# A helical minibinder against SixA

The target was SixA, a phosphohistidine phosphatase from an Elusimicrobiota bacterium. Its site was made mostly of loops, with hydrophobic side chains scattered among charges of both signs.

Target sequence, possibly one domain of the protein: MEVAIFRHGHSLSVSESGAAVDFDRILSERGMDEVKKSAINLKNEEFLPKIIFSSPIKRAVETAKIIGDILDIKDVVITDVLKPSNDINKIIDLIKSEDHNTVVVSHIPFVDDLLYGLSGTRFSFTTGSYVRVSINGEKDVKIVSKYTP

Starting binder, 78 residues: SEEERELLKKIIKEFNKLADELEEVADNGGNKERASEIFEELDYFKYLLETFPDSPIVEEALEVHKWIKRWYERYIAR

Folding the sequences together gives this model.
Amino acid sequence: MEVAIFRHGHSLSVSESGAAVDFDRILSERGMDEVKKSAINLKNEEFLPKIIFSSPIKRAVETAKIIGDILDIKDVVITDVLKPSNDINKIIDLIKSEDHNTVVVSHIPFVDDLLYGLSGTRFSFTTGSYVRVSINGEKDVKIVSKYTP
Amino acid sequence: SEEERELLKKIIKEFNKLADELEEVADNGGNKERASEIFEELDYFKYLLETFPDSPIVEEALEVHKWIKRWYERYIAR
Repeated sequence: MEVAIFRHGHSLSVSESGAAVDFDRILSERGMDEVKKSAINLKNEEFLPKIIFSSPIKRAVETAKIIGDILDIKDVVITDVLKPSNDINKIIDLIKSEDHNTVVVSHIPFVDDLLYGLSGTRFSFTTGSYVRVSINGEKDVKIVSKYTP
Repeated sequence: SEEERELLKKIIKEFNKLADELEEVADNGGNKERASEIFEELDYFKYLLETFPDSPIVEEALEVHKWIKRWYERYIAR
């Protein structure tokens, strides 16, 4: 099975978003474009996820919805285990319990720590970037592709 | 009190401004000295926020600080 690990797209500041708090920041036009490019690239790689997991933070949810729209995936699940303040243990368990491909959308450093926990590899996640990881048992973990929009 | 609410609003505004500045510094190749200075100010505001009664806006700011601290330790302090 495979997981595609995304960092959310570029976001407006709190004031630019018209927000009172960080968690209400929204994607910028640049951020939406980054995510569209990445999702199109993932679609061209013929990656077929069944489910998208997202951090509950607004910019991550917006990112997940764009990916879902482009990949034609309706099952977008918002989960607290992907909050950037949490450790990676619960999401690793969730990913490994799935018997189909998934997308995960979160924040730095969480996504880099997740990649490291799965694969022993690190990646410099810029906004909207992703890494695809193949998991075929405990010791057969491979990086399939990386994309920076 | 109304005075406490107005003070809290000012504190949150400054906290948000510092958090935005830290993200900008990090995204632009990260001046470690400047990032460290900003984080020290955010840490001061965290302790100040802890003196206020619990409320959704205080709780969210403290959650943001917790995430920023993790980010800072991962990319700047190391």

All structures and binding outcomes here were computed, not measured.

On binder helix 1, Asn16 and Asp20 lay against target Val14 and Ser13, while Glu23 and Asp27 paired with target Arg25 and Arg7. Helix 3 ran from target Val21 and Phe23, past Pro84 and Ser85, to Ile108, Pro109, Asp112 and Asp113. Each design was built on the best so far, the template, and compared with it. Edits always refer to the binder.

## Helix 3 and the Arg25 pair

With glutamate 63 to threonine, tryptophan 67 to leucine and arginine 74 to aspartate, predicted binding weakened. No reliable pose emerged. In the template, Trp67 hydrogen-bonded to the target's Ile108 backbone, which a leucine side chain cannot do, and Arg74 paired with target Asp112 and Asp113, which an aspartate would probably repel.

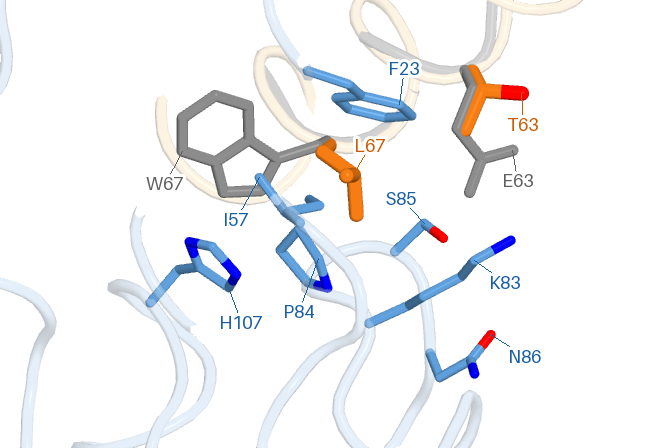
Leu67 and Thr63 laid onto the template's pose near target Phe23, Pro84 and Ser85, with old side chains gray, new ones orange and target residues blue. Each close-up shows one of several predicted models, with close polar atoms joined by dashes; the text goes by what most predictions agree on, which may be fewer bonds.

Valine 64 to threonine with tryptophan 67 to tyrosine was predicted to be inconsequential, so the template stayed. The pose was uncertain. Threonine has the shape of Val64, which touched target Asp22 and Phe23, and tyrosine remains an aromatic hydrogen-bond donor, which may explain the tolerance.

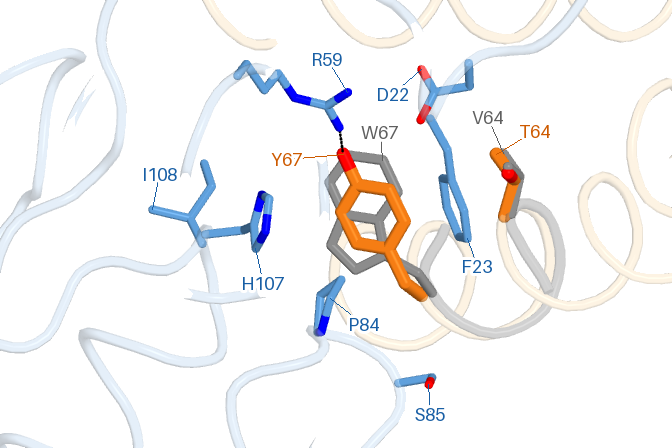
Tyr67 and Thr64 with target Asp22, Phe23, Pro84 and Ile108.

Against glutamate 23 to lysine plus glutamate 63 to glutamine, the template had the predicted advantage. The design could not be placed confidently, but lysine would bring a positive charge to where Glu23 had paired with target Arg25.

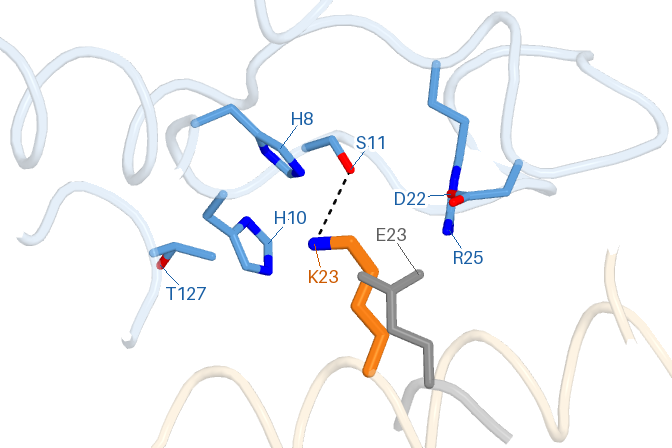
Lys23 with target Asp22 and Arg25.

Glutamate 63 to phenylalanine with arginine 74 to tyrosine probably made little difference to modelled binding, and was not kept. Phe63 still touched target Phe23 but lost the hydrogen bond to Ser85. Tyr74 gave up both salt bridges, only grazing target Asp113 and Arg122. Binder Trp67 gained contact with target Ile57 and His107, perhaps compensating.

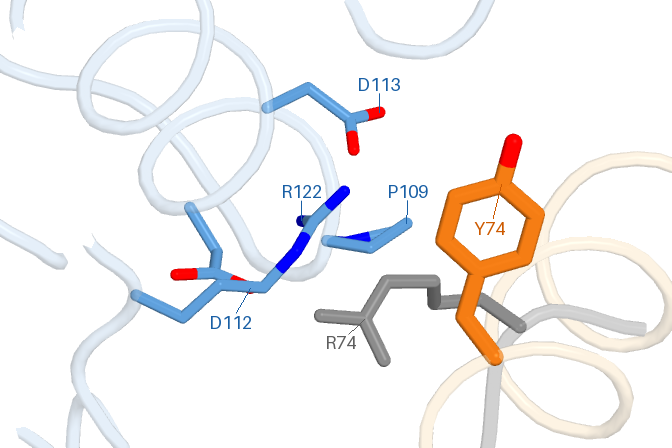
Tyr74 with target Pro109, Asp112, Asp113 and Arg122.

After tryptophan 67 to arginine and arginine 70 to lysine, computed binding weakened. There was no dependable pose. Losing the indole that lay on target Pro84 was one plausible cause.

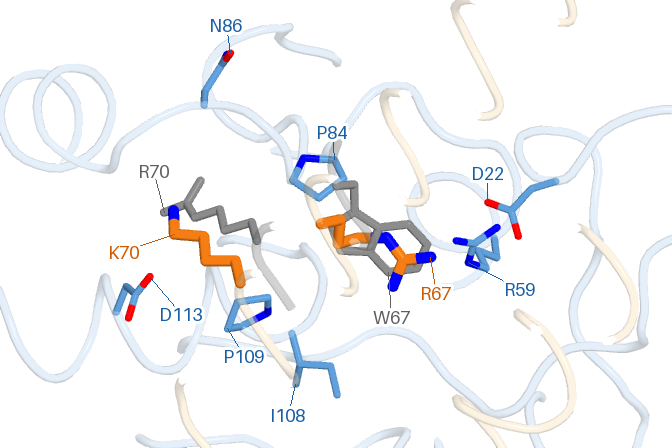
Arg67 and Lys70 with target Pro84, Asn86 and Ile108.

Isoleucine 57 to tyrosine, arginine 70 to lysine and tryptophan 71 to leucine were together predicted to be strongly beneficial, and became the template. Tyr57 kept the contact with target Val21. Arg70 had hydrogen-bonded to the target backbone at Pro84 and Asn86, whereas Lys70 reached it at Ser85 and Asn86. Leu71 only brushed target Ile108 and Pro109, where tryptophan had packed. Smaller side chains may have let the helix settle, but the contacts did not explain so large a gain.

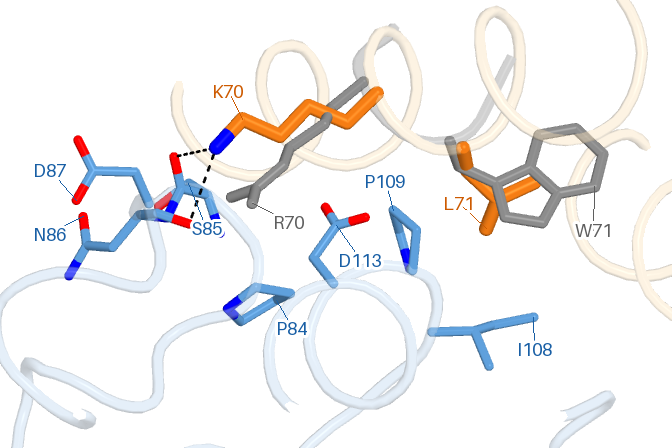
Lys70 and Leu71 with target Ser85, Asn86, Ile108 and Pro109.

Set against tryptophan 67 to phenylalanine, lysine 70 to glutamate and leucine 71 to methionine, the template held a large predicted advantage. The pose was unresolved, though neither phenylalanine nor glutamate could donate the side-chain hydrogen bonds that Trp67 and Lys70 had made to the target backbone.

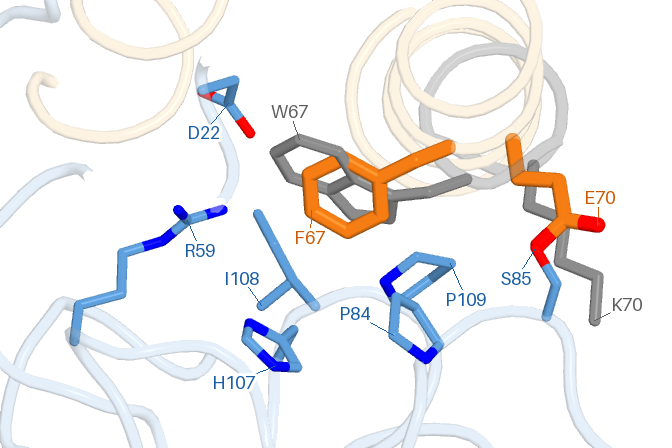
Phe67 and Glu70 with target Pro84, Ser85 and Ile108.

## Charges and packing across both helices

Glutamate 23 to aspartate with arginine 74 to leucine probably impaired binding severely, by the prediction. Asp23 still paired with target Arg25, but Leu74 lost the salt bridge to target Asp113 and the packing on Pro109. Binder Glu60 also lost its hydrogen bond to the target's Phe23 backbone. Position 74 was the likelier cause, although tyrosine had been tolerated there in another combination.

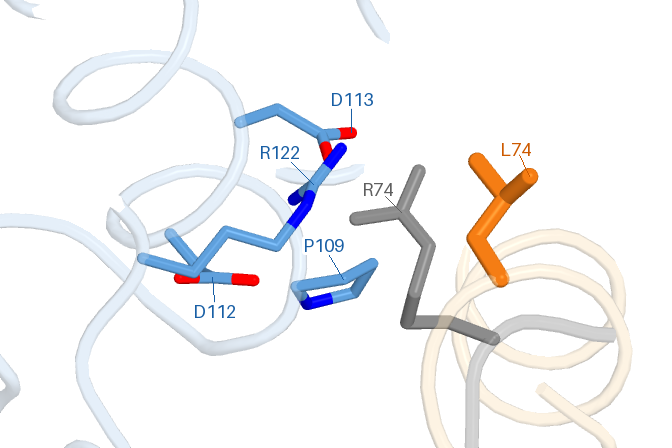
Leu74 with target Pro109, Asp112 and Asp113.

With glutamate 23 to glutamine, aspartate 27 to tryptophan and tryptophan 67 to lysine, predicted binding weakened sharply. No trustworthy pose remained. The edits removed the acidic partners of target Arg25 and Arg7, along with the ring on Pro84.

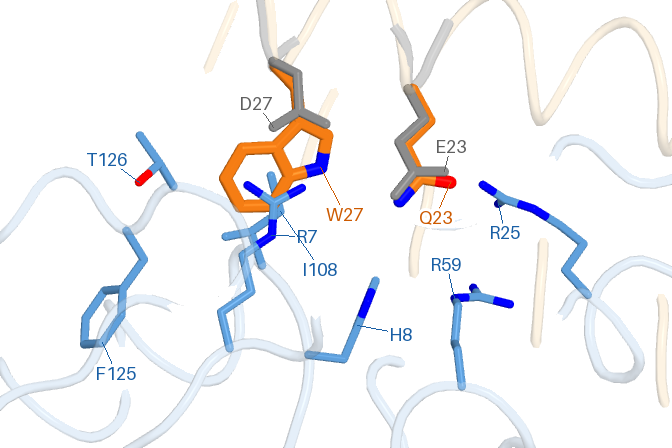
Trp27 and Gln23 laid onto the template's pose near target Arg7 and Arg25.

Glutamate 23 to leucine, tyrosine 57 to aspartate and glutamate 60 to isoleucine were computed to be very harmful. Leu23 only skimmed target Arg25, its salt bridge gone. Asp57 left target Val21 and found no stable partner, while Ile60 kept the packing on target Phe23 without the hydrogen bond. Charge pairing and hydrophobic cover both seemed to suffer.

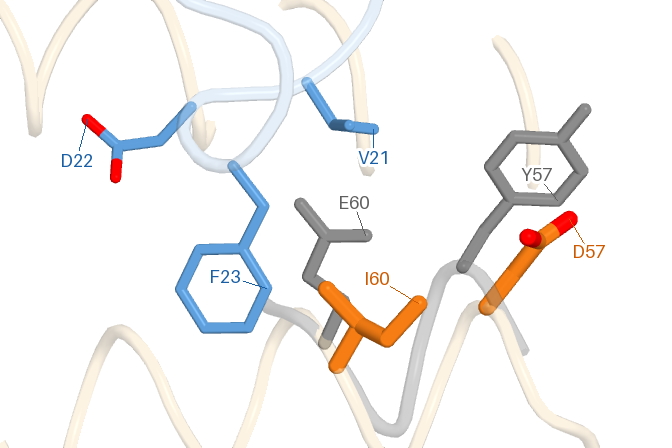
Ile60 and Asp57 with target Val21, Asp22 and Phe23.

Compared with valine 64 to glutamate plus tryptophan 67 to leucine, the template was far ahead in predicted binding. The pose was uncertain, but the edits would put an acid beside target Asp22 and remove the hydrogen bond to Ile108.

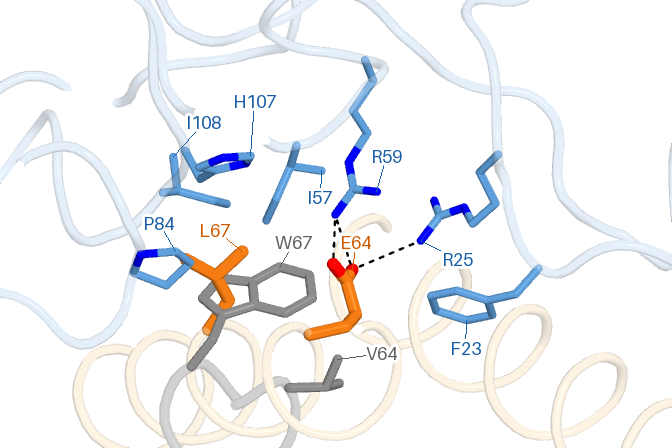
Leu67 and Glu64 with target Phe23, Pro84 and Ile108.

Glutamate 63 to aspartate, leucine 71 to alanine and arginine 74 to lysine probably cost a great deal of modelled binding. Without a firm pose, the cause stayed open. Alanine might have left target Ile108 and Pro109 uncovered, and lysine, though positive, lacks the broad guanidinium that had met target Asp113.

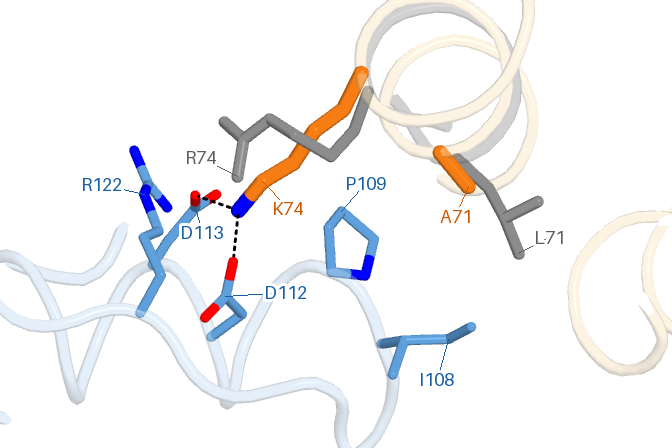
Lys74 and Ala71 with target Ile108, Pro109 and Asp113.

Following glutamate 23 to asparagine and lysine 70 to methionine, computed binding fell steeply. Asn23 exchanged the salt bridge with target Arg25 for a hydrogen bond to Asp22. Met70 lay against target Ser85, Asn86 and Phe110 without lysine's backbone hydrogen bonds, and binder Glu60 came off target Phe23. The new contacts apparently did not make up for these losses.

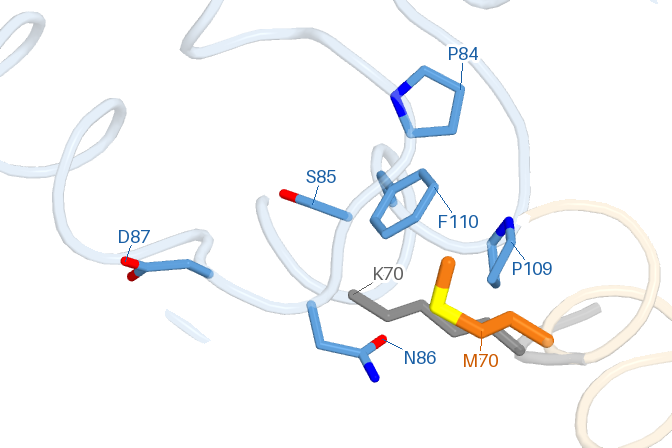
Met70 with target Ser85, Asn86 and Phe110.

## The target loops around Asp22 and Ser85

Aspartate 20 to glutamate with valine 64 to threonine was predicted to be beneficial, and both edits entered the template. Glu20 kept the contact with target Ser13 and the hydrogen bond to the Val14 backbone, while shedding both a close approach to Asp22 and a salt bridge with Arg25. Thr64 touched target Asp22 but no longer Phe23. Less repulsion may have helped, though binder Glu60 now sat near target Asp24, and both Glu60 and Lys70 lost backbone hydrogen bonds.

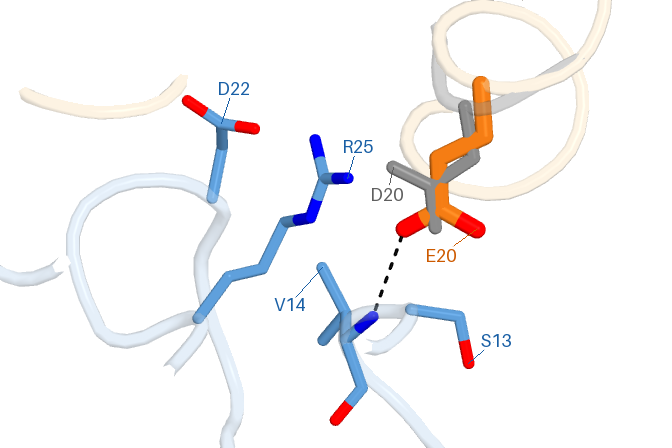
Glu20 with target Ser13, Val14, Asp22 and Arg25.

Against lysine 70 to arginine plus leucine 71 to asparagine, the predicted advantage lay heavily with the template. No confident placement was found. Leu71 had by now settled onto target Ile108 and Pro109, a greasy surface unlikely to suit asparagine. Restoring arginine may also have contributed.

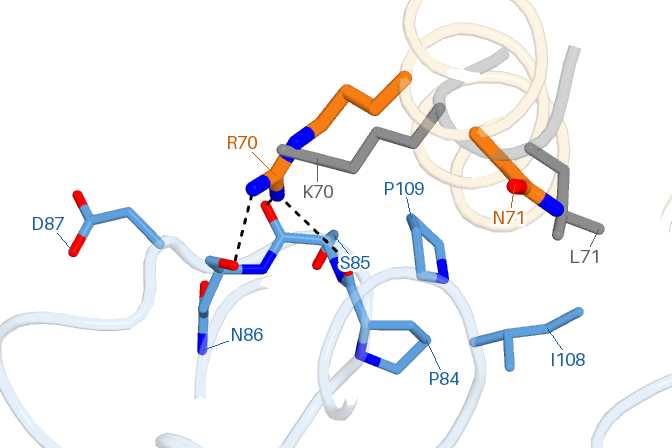
Arg70 and Asn71 with target Ser85, Ile108 and Pro109.

Glutamate 60 to leucine with glutamate 63 to aspartate probably improved modelled binding, and this design became the template. Leu60 gave up target Val21 but stayed on Phe23, and removed the negative charge near Asp24. Asp63 left target Phe23, kept the hydrogen bond to Ser85 and gained a salt bridge with Lys83. Either edit could have helped, although each position had been changed similarly in a design that fared badly.

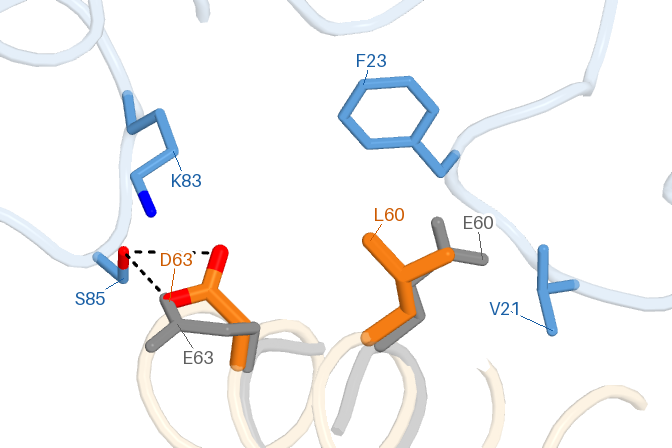
Asp63 and Leu60 with target Phe23, Lys83 and Ser85.

With glutamate 20 to lysine and aspartate 27 to alanine, predicted binding weakened greatly. The pose was unreliable. Alanine could not pair with target Arg7, and lysine would presumably sit poorly near target Arg25.

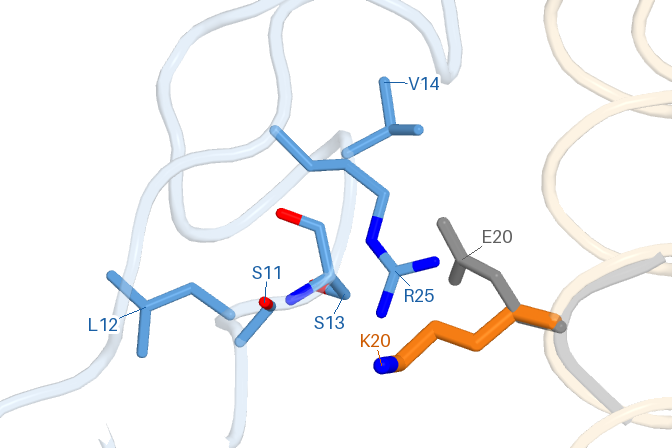
Lys20 laid onto the template's pose near target Ser13, Val14 and Arg25.

Glutamate 20 to arginine with arginine 74 to glutamine was computed to be very harmful. Arg20 traded its hydrogen bond to the target's Val14 backbone for one to Ser11 and lay against the like charge of Arg25. Gln74 stayed on target Pro109, but a hydrogen bond to Asp113 replaced the salt bridges with Asp112 and Asp113. Both edits plausibly worsened the charge match.

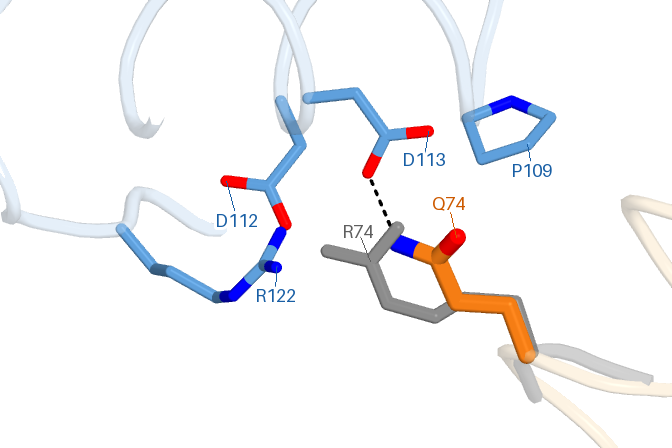
Gln74 with target Pro109, Asp112 and Asp113.

## The whole interface

The best design carried Glu20, Tyr57, Leu60, Asp63, Thr64, Lys70 and Leu71. It was predicted to bind far better than the start, with a confidently modelled interface. Because edits always came in groups, none could be credited alone.

Final sequence: SEEERELLKKIIKEFNKLAEELEEVADNGGNKERASEIFEELDYFKYLLETFPDSPYVELALDTHKWIKKLYERYIAR

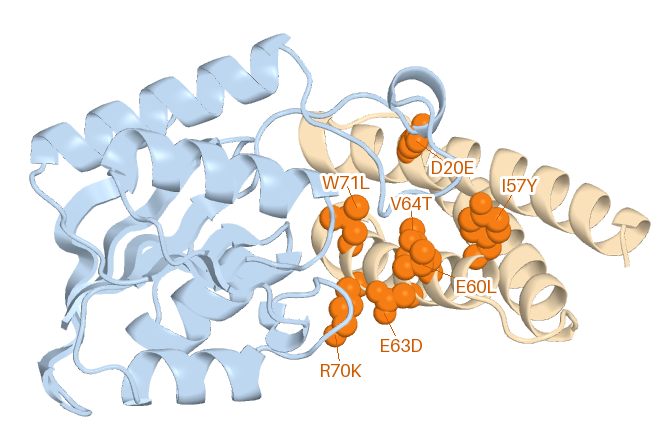
The final complex, with the target pale blue, the binder pale orange and side chains that differ from the start as orange spheres.

On helix 1, the predictions favored acids: Glu20 by target Ser13 and Val14, Glu23 against Arg25 and Asp27 against Arg7, beside the unedited Asn16. On helix 3, they favored Tyr57 on target Ala20, Leu60 on Phe23, Asp63 at Lys83 and Ser85, and a small, uncharged Thr64 by Asp22. Position 67 suited an aromatic hydrogen-bond donor, with tryptophan retained and tyrosine tolerated. Lys70 paired with target Asp87, Leu71 and the unedited Tyr75 covered Ile108 and Pro109, and Arg74 bridged to Asp112 and Asp113 despite nearby Arg122.

The predictions argued against positive charges at binder positions 20 and 23, neutral residues at 23 and 27, acids at 57, 64, 70 and 74, leucine, phenylalanine or basic residues at 67, and tiny or polar side chains at 71.